# Side-chain changes in an antibody Fv modelled against a CdiI immunity protein

## The starting design

The starting design is an antibody Fv of 239 residues, modelled against a CdiI immunity protein domain-containing protein, of which the sequence shown may be a single domain.

Target: MTVPTYSVADRFASWERLICRLEPGWDGDDFYPISAYDNDLDSRDALDQVMRALPEEANEGPLGQLLARLDTRFRAATVPDPELSLRPWVRPTTERPEEELGEWWKRKPVRVPWPE

Starting Fv: VH: QVQLPESGPRLVKPSETLSLTCSVSGESITTRGAAWTWIRQHPGKGLEWIGNINSAGLTFYSPSLKTRLTISIDTSKNQFYLRLNSATAADTAVYYCARAELSLFDIFTIVILIDVWGQGTTVTVSS VL: DIVMTQSPLSLPVTPGEPASISCRSSQSLVNSDGNNYLDWYLQKPGQSPQLLIYLASNRASGVPDRFSGSGSGTYFTLKISRVEAEDVGVYYCMQNREFPFTFGQGTKVEIK

Numbering runs sequentially along each chain rather than following an antibody scheme. Binder residues are labelled VH or VL, and all others belong to the target.

CDR-H3 lies against a hydrophobic surface of the target's helices. VH Phe108 contacts Val8, Ala9, Phe12, Leu63 and Leu66, while VH Leu104, Ile107 and Ile110 together cover target Leu54, Pro62 and Leu63. VH Arg32 hydrogen-bonds to the target backbone at Met51, Arg52 and Leu54, and VH Gly33 makes a backbone hydrogen bond with Ala53. VH Phe60 and Ile112 and VL Phe99 and Phe101 meet the target's N-terminal loop, and VL Ser32 hydrogen-bonds to target Asp10.

All structures are predicted and all outcomes rest on a computed score for the interface, with no experiment to confirm either. Each round modifies the baseline, meaning the best design so far.

## Round 1: VH Leu102→Phe + VH Ile107→Met + VH Ile110→Leu + VL Tyr37→Gln

This variant ranks lower than the starting design and is not kept. It has no reliable pose, so its contacts are unknown. In the baseline, VH Ile107 rests on target Pro62 and Leu63 and VH Ile110 on Leu54, while the other two positions only graze the target. The VH replacements remain hydrophobic, so altered shape may matter, but no single change can be blamed.

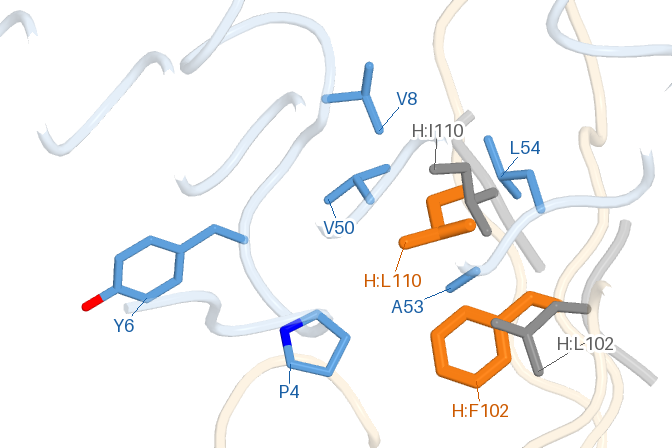
VH Ile110→Leu and Leu102→Phe near target Val8, Val50, Ala53 and Leu54, with old side chains gray, new ones orange and target residues blue. Dashes in these pictures mark polar contacts in a single prediction; some don't hold up in repeat predictions, and the text doesn't count them.

## Round 2: VH Arg32→Glu + VH Leu102→Ile + VH Leu104→Ile + VH Phe108→Asp

The combination is inferior by the score and is discarded. Again no placement is dependable. VH Glu32 cannot donate the hydrogen bonds that arginine gives the target backbone, and VH Asp108 substitutes a charge for a ring in a hydrophobic patch. Either could outweigh the two conservative changes.

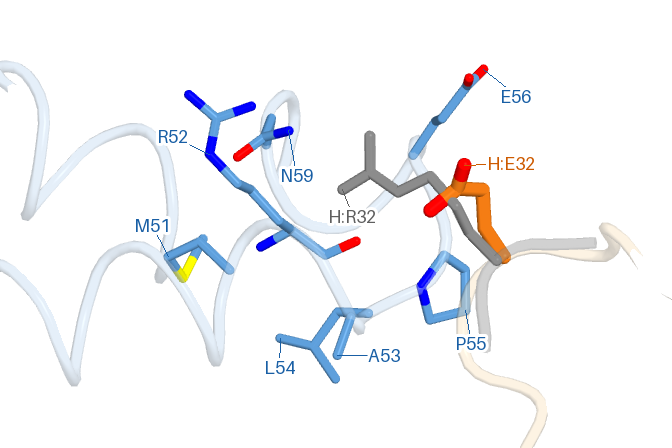
VH Arg32→Glu, overlaid on the baseline pose, with target Met51, Arg52, Leu54 and Glu56.

## Round 3: VH Phe60→Asn + VL Arg97→Phe

The pair ranks about level with the baseline, which stays. VH position 60 gives up its packing against target Thr2 and Val3 and only brushes Met1. VL position 97 remains marginal, and VL Phe101 loses target Thr5. These contacts appear dispensable, unless the two changes offset each other.

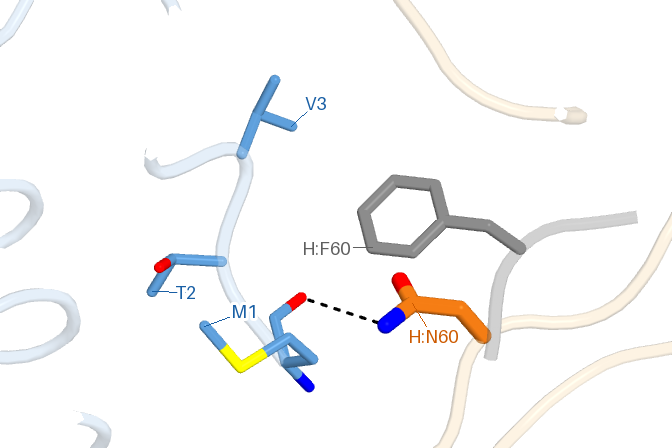
VH Phe60→Asn beside target Met1, Thr2 and Val3.

## Round 4: VH Leu102→Val + VH Asp115→Glu

This design is superior by the score and becomes the baseline. Where leucine only skims target Ala53 and Pro55, VH Val102 sits against Ala53, and VH Ile110 gains Val50. The shorter side chain may let CDR-H3 settle closer. VH position 115 has no persistent target contact with either residue, although an indirect contribution is possible.

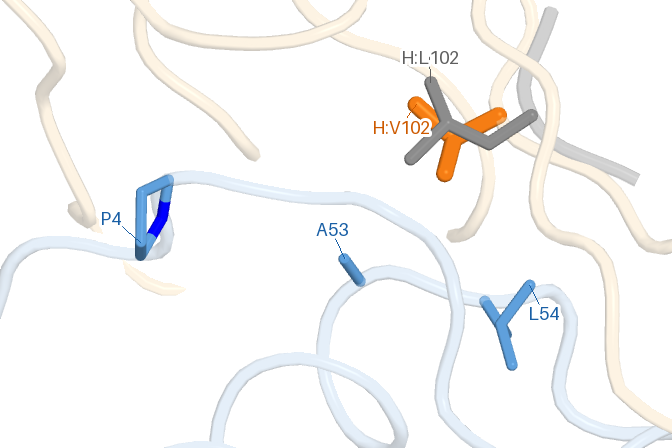
VH Leu102→Val with target Pro4, Ala53 and Leu54.

## Round 5: VH Arg32→Trp

This single change ranks far lower and is dropped. No credible pose remains. Arginine reaches the target backbone at Met51, Arg52 and Leu54, where a helix ends and exposed carbonyls can accept hydrogen bonds. A rigid indole with one donor probably cannot replace its flexible, positively charged group of donors.

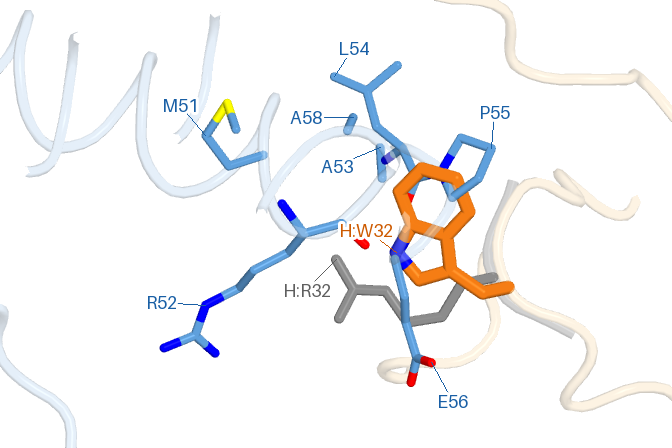
VH Arg32→Trp, overlaid on the baseline pose, with target Met51, Arg52, Leu54 and Glu56.

## Round 6: VH Phe60→Asn + VH Leu104→Met + VL Arg97→Tyr + VL Phe99→Tyr

Together these changes rank higher, and all four are carried forward. VL Tyr97 packs against target Tyr6, where arginine only grazed Pro4 and Thr5, and VL Asn31 gains a hydrogen bond to the Tyr6 backbone. VH Met104 keeps leucine's contacts with target Leu54 and Leu63. VH Asn60, replacing a ring that no longer makes steady contact, lightly touches Thr2, while VL Tyr99 loosens against Val3. A closer fit around target Tyr6 may explain the gain, but no change is isolated.

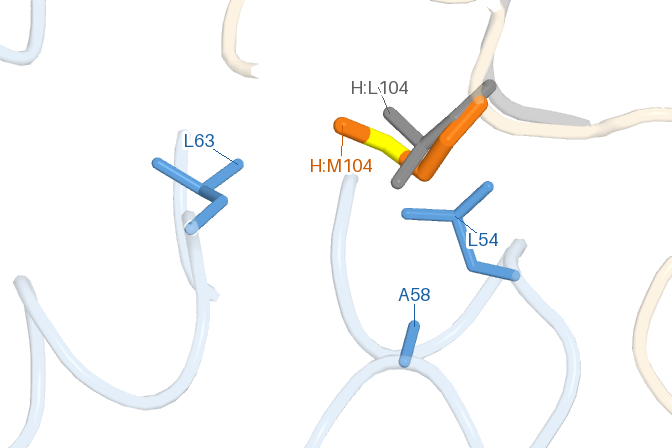
VH Leu104→Met with target Leu54, Ala58 and Leu63.

## Round 7: VH Arg32→Asp

Aspartate here is inferior by the score, so arginine stays. The three backbone hydrogen bonds disappear, along with a salt bridge to target Glu56 present in this baseline. VH Asp32 contacts Pro55 and hydrogen-bonds to the Glu56 backbone, but brings two negative charges together. VH Gly33 also loses its bond to Ala53. As with glutamate and tryptophan, the loss of a long cationic donor is the likely cause.

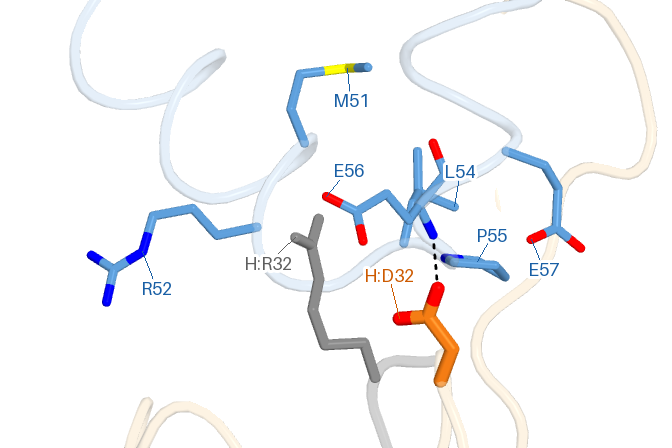
VH Arg32→Asp near target Met51, Arg52, Leu54, Pro55 and Glu56.

## Round 8: VH Val102→Asp + VL Tyr37→Thr

The variant ranks far below the baseline and is set aside. Its position on the target is uncertain. A carboxylate is probably costly where VH Val102 meets the methyl group of target Ala53. VL Tyr37 has no steady contact in this baseline, but its ring may support neighbouring loops.

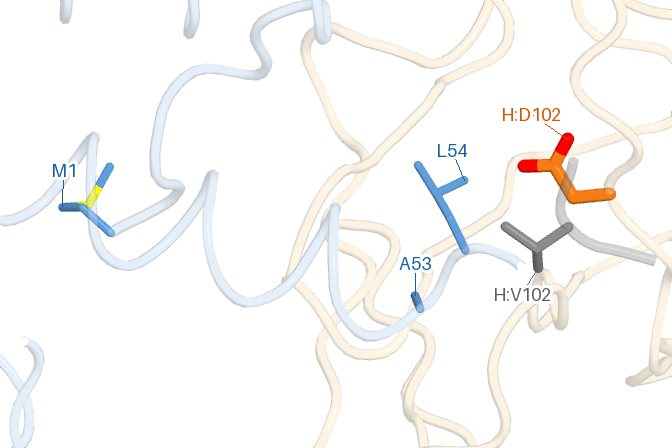
VH Val102→Asp with target Met1, Ala53 and Leu54.

## Round 9: VH Ile110→Ser + VL Ser32→Ala + VL Tyr37→Trp + VL Tyr99→Trp

By the score this set is greatly inferior, and none of it is retained. No trustworthy pose emerges. Serine is too small and polar to be likely to replace VH Ile110 among target Thr5, Val8, Val50 and Leu54. VL Ala32 lacks the hydroxyl that bonds to Asp10, and the two tryptophans add bulk where contact was light or absent. These effects cannot be separated.

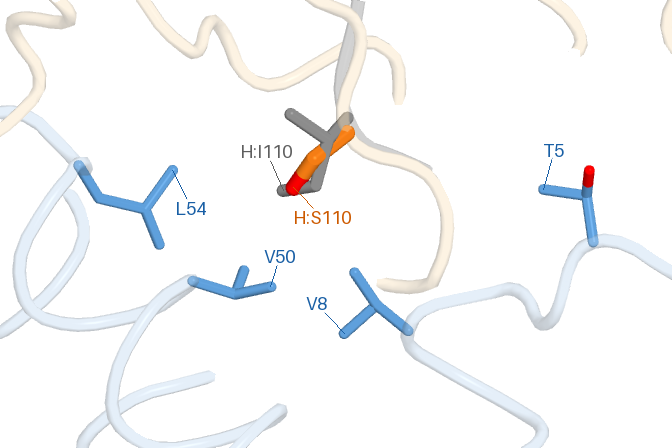
VH Ile110→Ser among target Thr5, Val8, Val50 and Leu54.

## Round 10: VH Asn54→Phe + VH Ile114→Met

The pair ranks higher and forms the new baseline. VH Asn54 only brushes target Ala53, whereas phenylalanine spans Val3 and Ala53, plausibly filling a nonpolar gap between the N-terminal loop and the helix. VH Leu58 and VL Tyr99 both gain contact with target Thr2. VH position 114 makes no steady contact before or after, so the ring is the likelier contributor, though it is not tested alone.

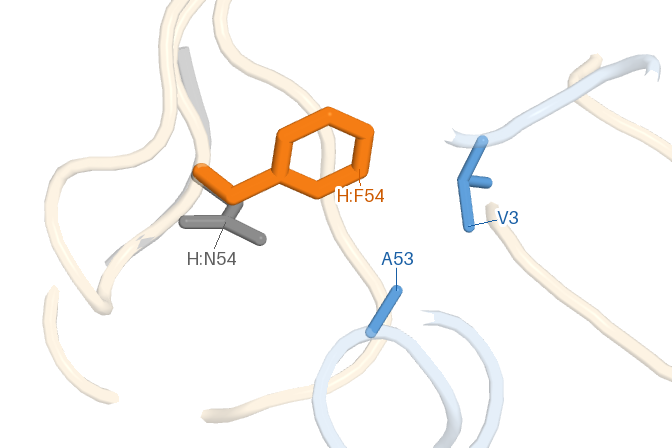
VH Asn54→Phe with target Val3 and Ala53.

## Round 11: VH Ile107→Lys

Lysine ranks lower and is not adopted. Isoleucine covers target Pro62, Leu63 and Leu66, but lysine retains only a glancing contact with Leu63. VH Phe108 picks up Leu66, while VH Phe54 loses Val3. This nonpolar patch apparently suits a compact, branched side chain better than a long charged one.

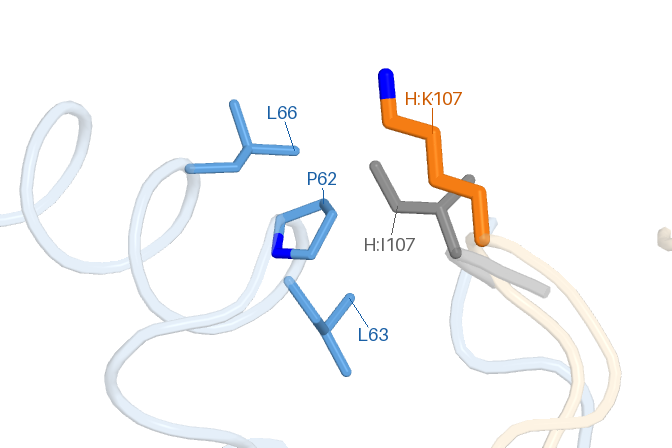
VH Ile107→Lys with target Pro62, Leu63 and Leu66.

## Round 12: VH Ile107→Lys + VL Asn96→Leu

This pair is far inferior by the score, leaving the baseline in place. VH Lys107 again gives up most of the hydrophobic patch. The pose also shifts, and VL Tyr37 loses the contact it has formed with target Thr5. The larger deficit than with lysine alone implicates VL Leu96, but contacts do not explain it, since asparagine and leucine both only graze Thr5.

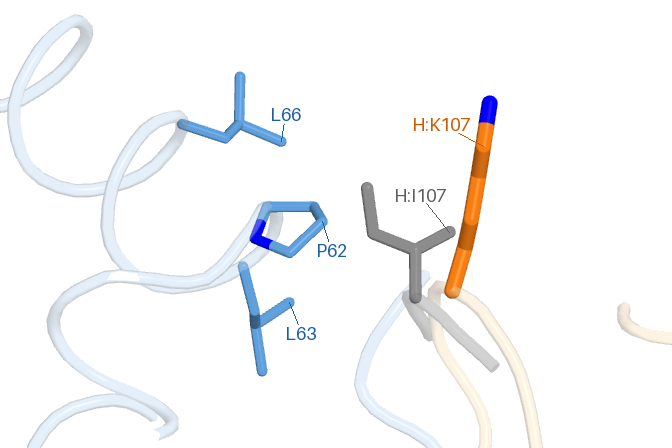
VH Ile107→Lys in the double variant, with target Pro62, Leu63 and Leu66.

## Round 13: VL Tyr97→Arg

The reversion is roughly equivalent by the score, and tyrosine stays. A backbone hydrogen bond between VL position 97 and target Thr5 gives way to arginine packing against Tyr6. The position seems tolerant, which argues against crediting this tyrosine alone for the gain in round 6.

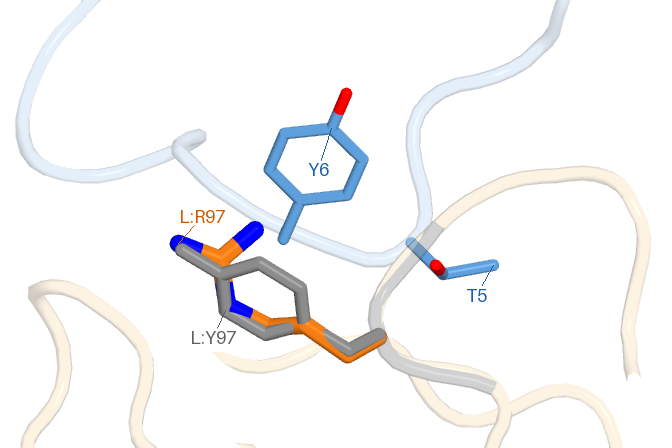
VL Tyr97→Arg with target Thr5 and Tyr6.

## Round 14: VH Asn60→Ala + VH Val102→Leu + VH Ile112→Thr + VL Tyr99→Phe

These changes rank much lower and are discarded. In this baseline VL Tyr99 contacts target Thr2 and hydrogen-bonds to the Val3 backbone, whereas phenylalanine, lacking the hydroxyl, only skims Val3. VH Ala60 loosens against Thr2, and VH Thr112 adds just a faint contact with Thr5. VH Leu102 keeps Ala53 and Leu54, but VH Ile107 loses Leu66 and VH Ile110 loses Val50. Several small losses probably accumulate.

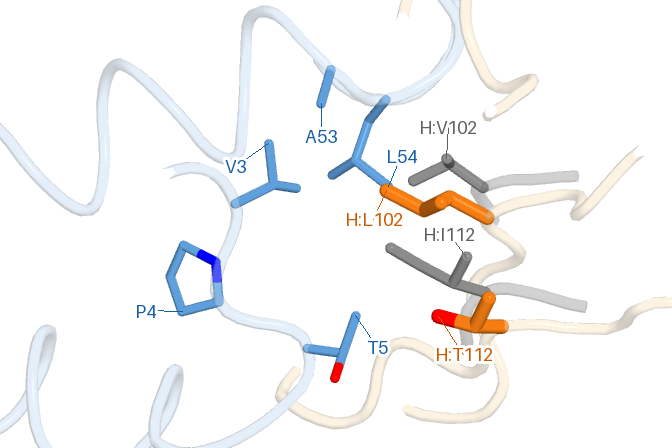
VH Val102→Leu and Ile112→Thr near target Val3, Thr5, Ala53 and Leu54.

## Round 15: VL Asp33→Glu

Glutamate is superior by the score and enters the baseline. Aspartate makes no steady contact, while the longer side chain reaches target Ala9, suggesting that reach matters here, since the charge is unchanged. VL Tyr37 gains target Tyr6, VL Tyr99 gains Thr5 and VH Leu58 gains Gln49. The improvement comes despite the loss of the VL Ser32 bond to Asp10, and of VH Met104 and Ile110 contacts with Leu63 and Leu54, respectively.

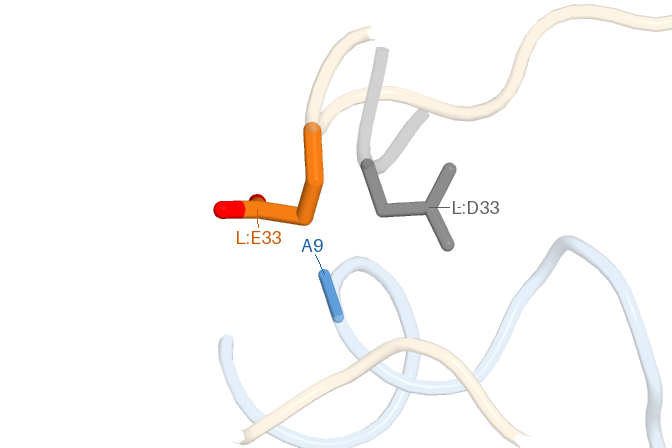
VL Asp33→Glu beside target Ala9.

## Round 16: VH Ile112→Phe + VL Phe101→Lys

The ranking is essentially unchanged, and the baseline stands. VH Phe112 moves into full contact with target Thr5 as VL Lys101 largely withdraws from it. One ring may compensate for the other. VH Asn60 loses a hydrogen bond to target Thr2 without evident net cost.

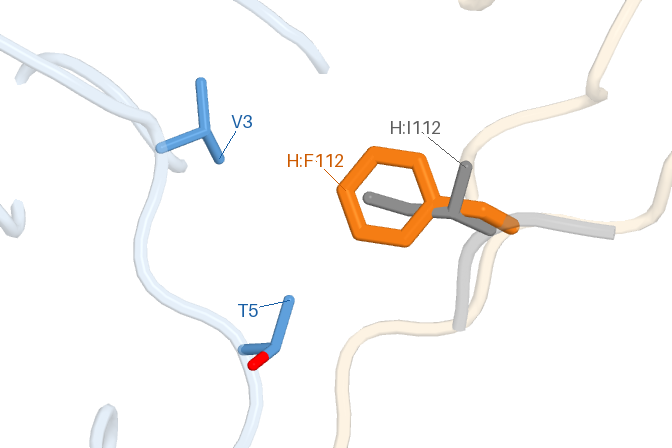
VH Ile112→Phe with target Val3 and Thr5.

## Round 17: VH Leu58→Asn + VL Ser32→Thr + VL Tyr37→Ser + VL Tyr97→His

This variant is inferior by the score and is not kept. VL Ser37 only brushes target Tyr6, where tyrosine packed against Thr5 and Tyr6 and hydrogen-bonded to the Thr5 backbone. VL His97 keeps its backbone bond to Thr5 but loses Tyr6, and VH Asn58 leaves Gln49. New hydrogen bonds, from VL Thr32 to Ser7 and from the CDR-H3 backbone to Tyr6 and Val8, apparently do not offset the lost packing.

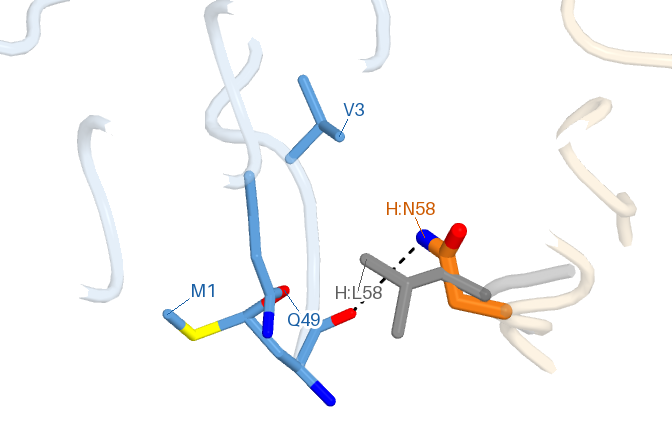
VH Leu58→Asn with target Met1, Val3 and Gln49.

## The final design

The best design is the one from round 15, which ranks far higher than the start and has a confidently predicted interface. It carries VH Asn54→Phe + Phe60→Asn + Leu102→Val + Leu104→Met + Ile114→Met + Asp115→Glu, and VL Asp33→Glu + Arg97→Tyr + Phe99→Tyr.

Final Fv: VH: QVQLPESGPRLVKPSETLSLTCSVSGESITTRGAAWTWIRQHPGKGLEWIGNIFSAGLTNYSPSLKTRLTISIDTSKNQFYLRLNSATAADTAVYYCARAEVSMFDIFTIVILMEVWGQGTTVTVSS VL: DIVMTQSPLSLPVTPGEPASISCRSSQSLVNSEGNNYLDWYLQKPGQSPQLLIYLASNRASGVPDRFSGSGSGTYFTLKISRVEAEDVGVYYCMQNYEYPFTFGQGTKVEIK

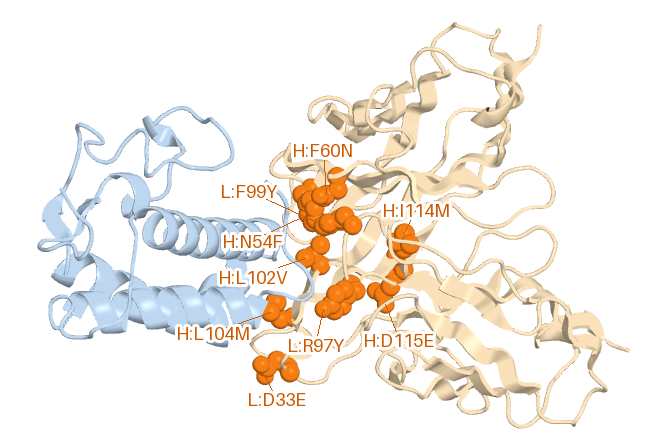
The final complex, with the target pale blue, the binder pale orange and side chains that differ from the start as orange spheres.

## What the predictions favor

The predictions favor hydrophobic side chains on the target's helical surface: VH Ile107 on Pro62, Leu63 and Leu66, VH Phe108 on Val8, Ala9, Phe12 and Leu63, and VH Val102 and Met104 around Ala53 and Leu54. VH Phe54 bridges target Val3 and Ala53. Arginine is preferred at VH position 32, beside target Arg52 and Glu56, although its hydrogen bonds are not evident in the final model.

Along the target's N-terminal loop, the favored design pairs VH Ile110 with side chains able both to pack and to hydrogen-bond, notably VL Tyr37 and Tyr99. Glutamate outranks aspartate at VL position 33, facing target Ala9, while VL position 97 accepts tyrosine or arginine.

Single changes argue against tryptophan or aspartate at VH position 32 and lysine at VH position 107. Combined changes give weaker grounds for avoiding acids at VH positions 102 and 108, serine at VH position 110, leucine at VL position 96, and replacement of VL Tyr37.